# Side-chain edits in a minibinder for a GntR family regulator

The target was a DNA-binding GntR family transcriptional regulator from Kineococcus, or possibly one domain of it. Its site was a largely helical surface where leucines and valines lay among glutamates and arginines.

Target sequence: MSPPGRPVLDAIRSDIVEGVVPPGSFLEVDALAASHDVSRIPVREALMTLVGEGLVEHRPRRGYSVAMLAEGELAELFEVRGTLELAALRVAVRLGGPDDVEAARTAHEALGEAARRGDEREYHHHSRAFHQALTRPSAMPRLLGVFERVWDLTEPYRPMGDLAPREAEQLQDDHGRMLDAFAAADAAALLAAARDHQEHLAARVRARPVAGPPAPVRPARRRPRPPAP

The 77-residue minibinder faced this site with two helices.

Starting binder: HAAEREAANQEVAEFLVRRIQEWQRQLDAIQGQDSAGAREQKFRLRNMLRLLRSFLREIPAAMTSDTTPLERAAGLI

Here is the predicted structure of the unmutated complex.
Amino acid sequence: MSPPGRPVLDAIRSDIVEGVVPPGSFLEVDALAASHDVSRIPVREALMTLVGEGLVEHRPRRGYSVAMLAEGELAELFEVRGTLELAALRVAVRLGGPDDVEAARTAHEALGEAARRGDEREYHHHSRAFHQALTRPSAMPRLLGVFERVWDLTEPYRPMGDLAPREAEQLQDDHGRMLDAFAAADAAALLAAARDHQEHLAARVRARPVAGPPAPVRPARRRPRPPAP
Amino acid sequence: HAAEREAANQEVAEFLVRRIQEWQRQLDAIQGQDSAGAREQKFRLRNMLRLLRSFLREIPAAMTSDTTPLERAAGLI
């Protein structure tokens, strides 16, 4: 039986991960309770869960805020994420099947389309889906769980925001080489392409300063209430 | 494929241990400093160490072999 606060937890996590509530933003319990039409208890429980995940900070006298990483910390998490990915890919390339190739191909095509439209949110969504399709066949739930948690920590910084057309072409090429190698079950080619891709992302992170804390934001993520079940 | 998964877990665990050790050394080096910058840097280092140790605990290499050095680095003993 799910706790009553599970939808609130998932909604807040999604807002943080997608950058709707950016790093450093205050998370006010009363405002969140009002916007989700719940009492304060499930909101506090959700926020404490997110503290344990590293997505939220709780400081005495300051309350809750979206976790803030310094530039060196973000780069370190990218290195952790890349290492976890290579470890998973090393196994997944031998276990993946046609459904996994098709999922990655679909995400790869959607990435190209999102880049042409300048749709940053969809680009990040499909990028994550692409990497998930290639790593999931490893069948390593603990390693994949850590990989997903590190992805959640880096995603709020919108690492592929404001891509120049040349950068978007490079990343599209990277993904294509990974897909081709995965489809061919070519482990050496897959790991090489993944490392090249990871270096292109790491170079972006090193070249871009981490934004300072934004002005306080009220969570106004929803349009009218969801329909009744 | 079990052997490949075990090797992958071990590789990640060893990587995380090295990062924890490096960051712990940085924290130790500034432990006696009291400036506002030093306090903020100590806070950031402590947070990252907490996260890396949490990640290490998720990797099952500690469950299947003599992992005393890994466990010590993770703060488990």

All structures and binding outcomes here were computed, not measured. Each round made one edit to the running best, and only edits that ranked better were carried forward.

## Round 1: E58->Y

Binder E58, in helix 2, rested against target V146. Replacing it with tyrosine caused a large predicted loss. Y58 made a backbone hydrogen bond to target R142 but left V146, and distant contacts with target V80, A87 and L95 disappeared. The bulky ring may have shifted how the whole binder sat.

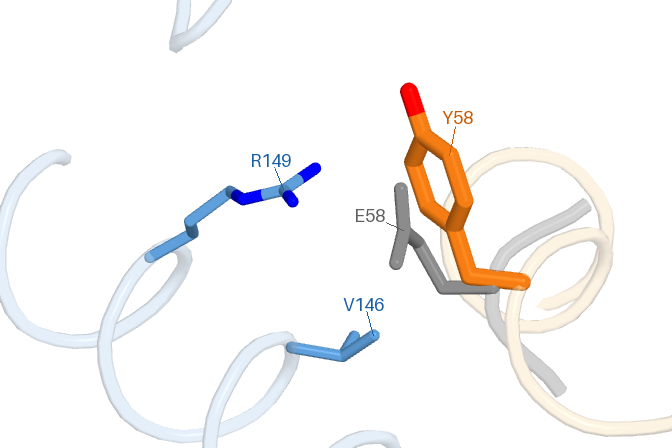
E58->Y with target V146 and R149, showing the old side chain in gray, the new in orange and target residues in blue. These views use one predicted model apiece and draw its polar contacts as dashes; the discussion ignores those that don't recur across predictions.

## Round 2: E4->D

In helix 1, binder E4 formed a salt bridge with target R94. Shortening it to aspartate ranked worse. The bridge survived, so the contacts did not explain the result, although aspartate's low helix propensity may have contributed.

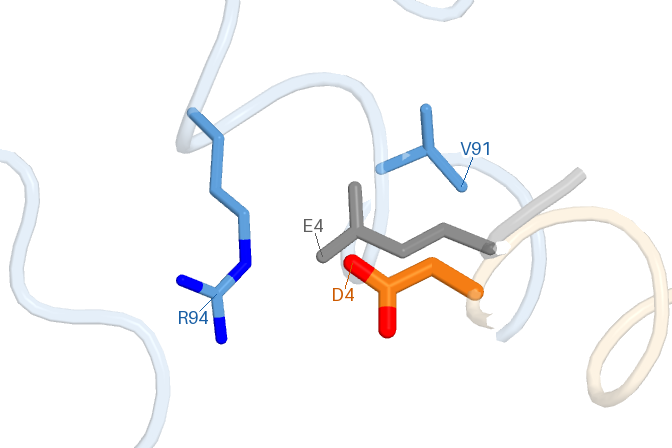
E4->D beside target V91 and R94.

## Round 3: L52->Y

Binder L52, in helix 2, only grazed target V80. Tyrosine here was predicted to boost binding, and this variant became the running best.

Y52 lay against both L77 and V80 of the target, suggesting that its larger ring filled hydrophobic space beyond leucine's reach. Among other shifts, binder R44 gained a salt bridge to target E73 and binder R5 a hydrogen bond to the backbone of target S138, while binder L16 lost touch with V80.

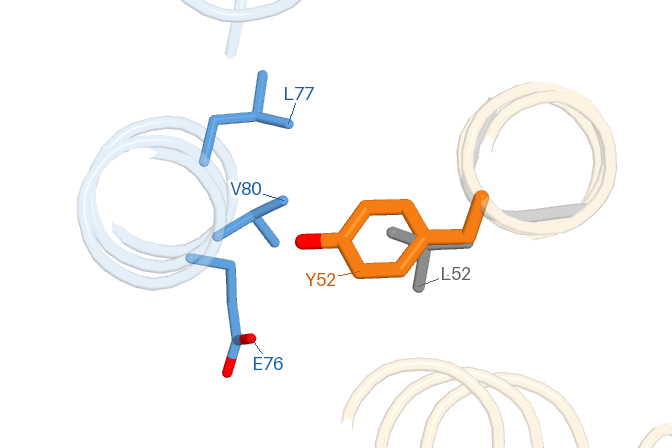
L52->Y with target E76, L77 and V80.

## Round 4: L45->I

Binder L45, in helix 2, had no stable contact with the target. With its isomer isoleucine, predicted binding was essentially unchanged. I45 also stayed clear of the target, which probably explained why the different branching mattered little.

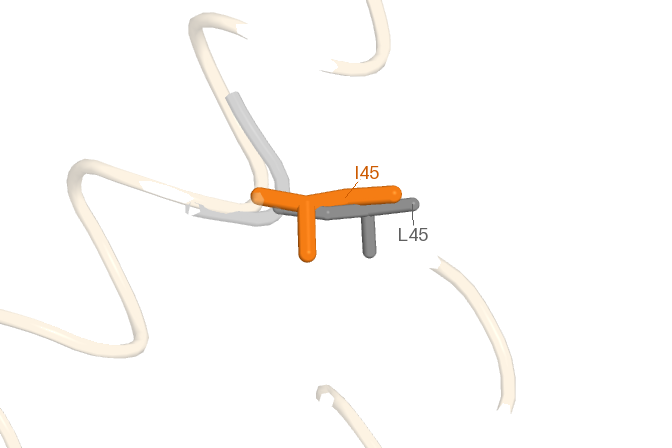
L45->I, with no target residue near enough to draw.

## Round 5: E4->V

Binder E4, the salt-bridge partner of target R94, was changed to valine. The variant ranked about level with the running best. V4 touched target V91 and R94, so nonpolar contact may have compensated for the missing charge pair.

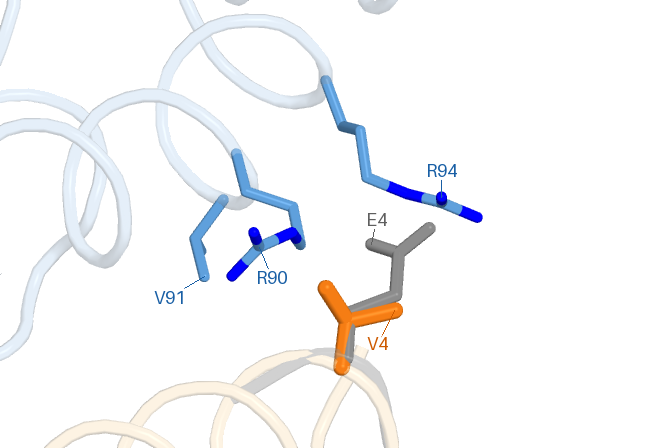
E4->V near target R90, V91 and R94.

## Round 6: F55->E

The ring of binder F55, in helix 2, nestled among target L77, V146, R149, V150 and L153. Exchanging it for glutamate left predicted affinity about the same. E55 retained only V146, and binder S54 lost its hydrogen bond to target R149. Helix 1 gained some contact with target E73 and R94, but this did not clearly explain the tolerance.

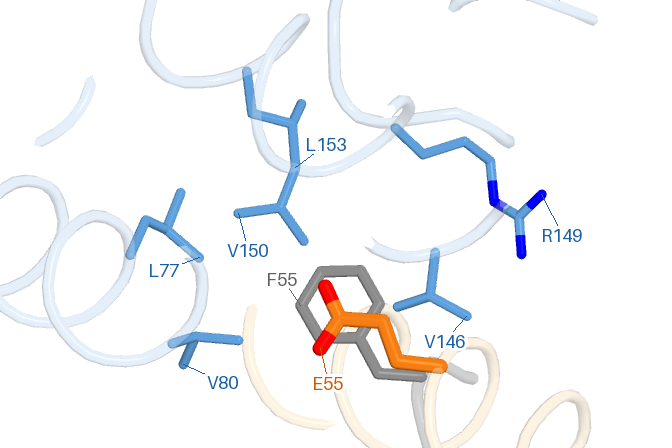
F55->E among target L77, V80, V146, R149, V150 and L153.

## Round 7: R5->M

In helix 1, binder R5 lay along target V91 and M140 and hydrogen-bonded to the backbone of S138. Methionine brought no clear predicted gain or loss. M5 gave up the hydrogen bond but kept both nonpolar contacts, while binder A8 also reached M140. A long, flexible side chain seemed sufficient, with or without charge.

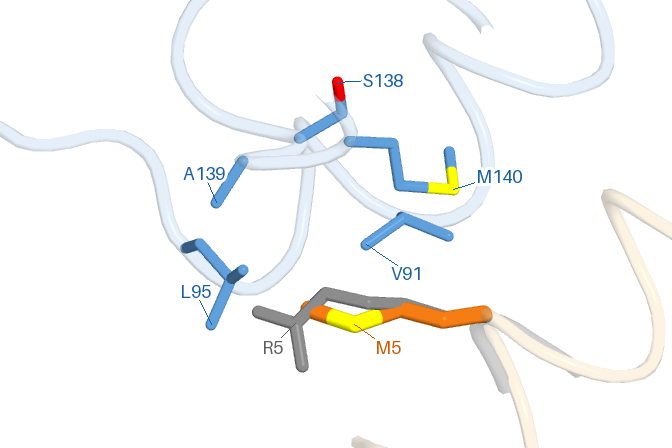
R5->M with target V91, L95, S138, A139 and M140.

## Round 8: R57->V

Binder R57, in helix 2, met target R142 through a backbone hydrogen bond. After a change to valine, the ranking hardly moved. V57 made the same bond, which presumably needed no particular side chain.

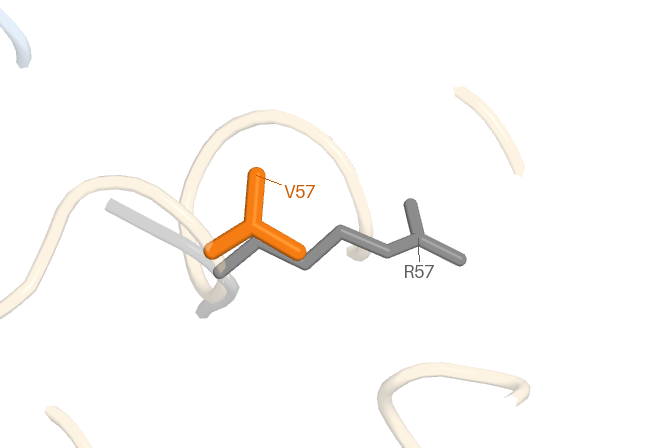
R57->V, with no target residue close enough to show.

## Round 9: W23->M

Binder W23, in helix 1, leaned on target E76. Predicted binding held steady when methionine replaced it. M23 made no lasting target contact, but binder R19 gained a salt bridge with target E79, perhaps offsetting the loss of the ring.

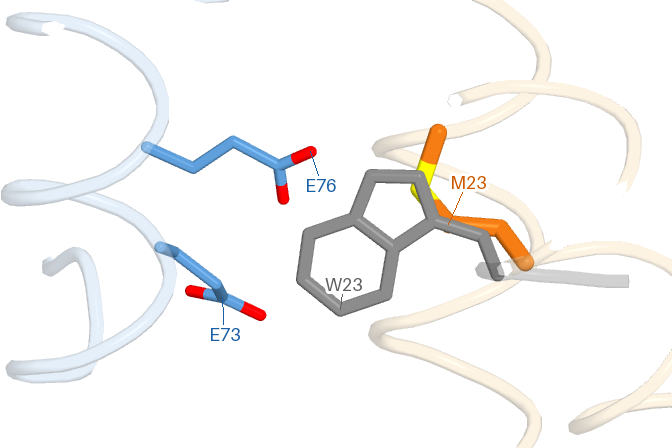
W23->M beside target E73 and E76.

## Round 10: F43->D

Binder F43, in helix 2, covered the target's strand residues E57 and R59. An aspartate in its place ranked about the same. D43 lost those contacts, while binder R50 formed hydrogen bonds to the backbone of target V51 and G52. Either the ring had contributed little, or the new bonds may have made up for it.

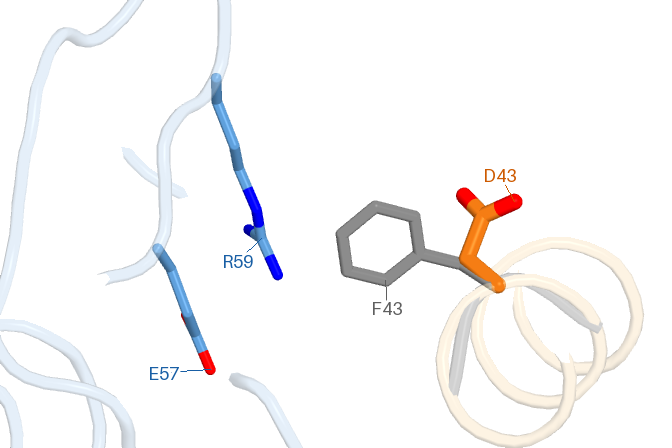
F43->D with target E57 and R59.

## Round 11: E4->L

Binder E4, still paired with target R94, was changed to leucine. Predicted affinity neither rose nor fell appreciably. L4 rested against R94, and as with valine, nonpolar contact apparently stood in for the salt bridge.

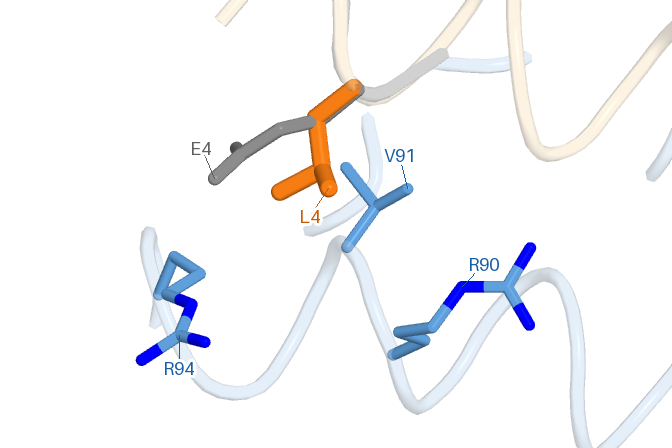
E4->L near target R90, V91 and R94.

## Round 12: E58->Q

In the running best, binder E58 touched target V146 and made a backbone hydrogen bond to R142. With glutamine, its neutral counterpart, predicted binding was about unchanged. Q58 preserved both contacts and added a hydrogen bond to target R149. Set beside the tyrosine result, this suggested that shape mattered more than charge here.

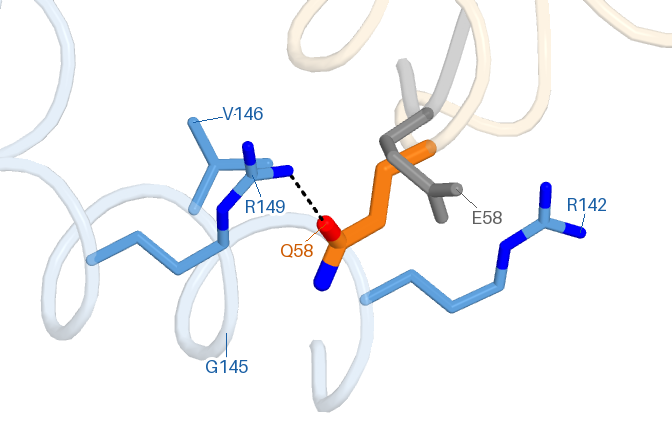
E58->Q with target R142, G145, V146 and R149.

## Round 13: P60->L

Late in helix 2, binder P60 sat against target R142. With leucine there, predicted affinity rose, and the edit joined Y52 in the running best.

L60 itself had no persistent target contact. Instead, binder A61 and A62 settled against R142, while binder R57 and E58 lost their backbone hydrogen bonds to it and binder I59 left target V146. Proline lacks the amide hydrogen used in helical hydrogen bonding, so removing it plausibly let this stretch adopt a better-fitting shape.

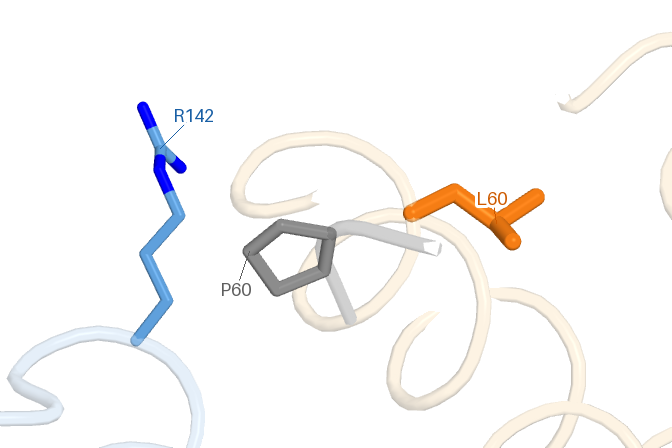
P60->L with target R142.

## Round 14: H1->D

Binder H1, in the N-terminal loop, touched target R94 and L95. Substituting aspartate made little difference to the ranking. D1 formed a salt bridge with R94 but no longer reached L95, apparently an even trade.

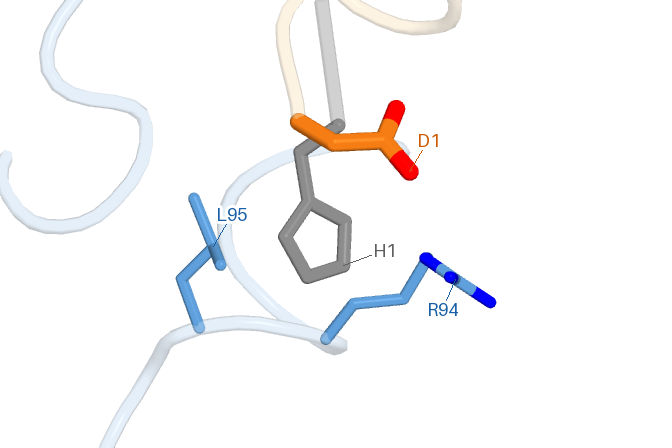
H1->D beside target R94 and L95.

## Round 15: F15->H

In helix 1, binder F15 lay across target E79, V80 and T83. Histidine left predicted binding much as it was. Its smaller, polar ring kept those neighbors and hydrogen-bonded to T83, while binder L16 regained target V80 and binder Y52 bonded to the backbone of target E76. Either flat ring seemed to suit this partly polar patch.

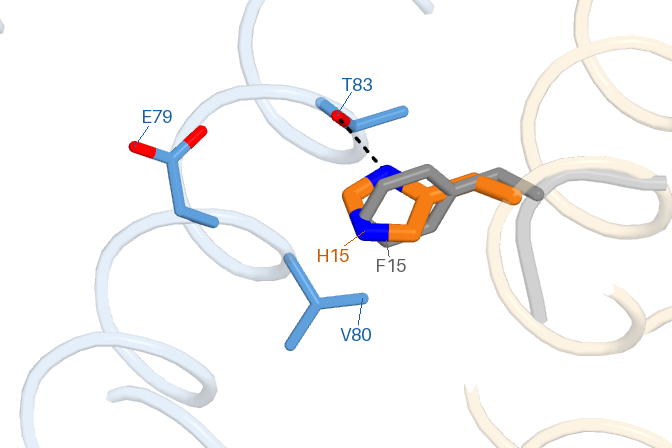
F15->H with target E79, V80 and T83.

## The best design

The best variant carried L52->Y and P60->L. It ranked far better than the start, and its interface was predicted with confidence.

Final binder: HAAEREAANQEVAEFLVRRIQEWQRQLDAIQGQDSAGAREQKFRLRNMLRLYRSFLREILAAMTSDTTPLERAAGLI

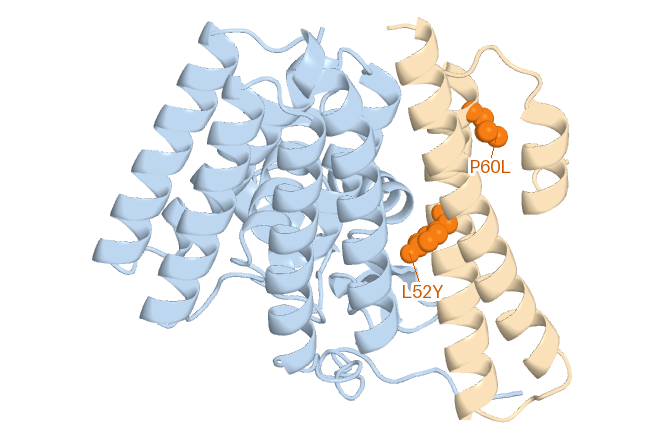
The final complex, with the target in pale blue, the binder in pale orange and the side chains from L52->Y and P60->L as orange spheres.

## What this target wants from a binder

The predictions favored tyrosine at binder position 52, against target L77 and V80, and a helix-friendly leucine over proline at 60, with the following alanines meeting target R142. Binder A8, V12 and I59 supplied further nonpolar contact, and binder E11, R19, E40 and R44 paired with target R90, E76, R59 and E73, respectively, though none of these positions was varied.

Other binder positions at the interface were permissive. Position 5 accepted arginine or methionine, 15 phenylalanine or histidine, 58 glutamate or glutamine, and 4 glutamate, valine or leucine. The rings at 23, 43 and 55 touched the target, yet each could be replaced singly at no clear predicted cost. The substitutions the predictions disfavored were aspartate at 4 and, most strongly, tyrosine at 58.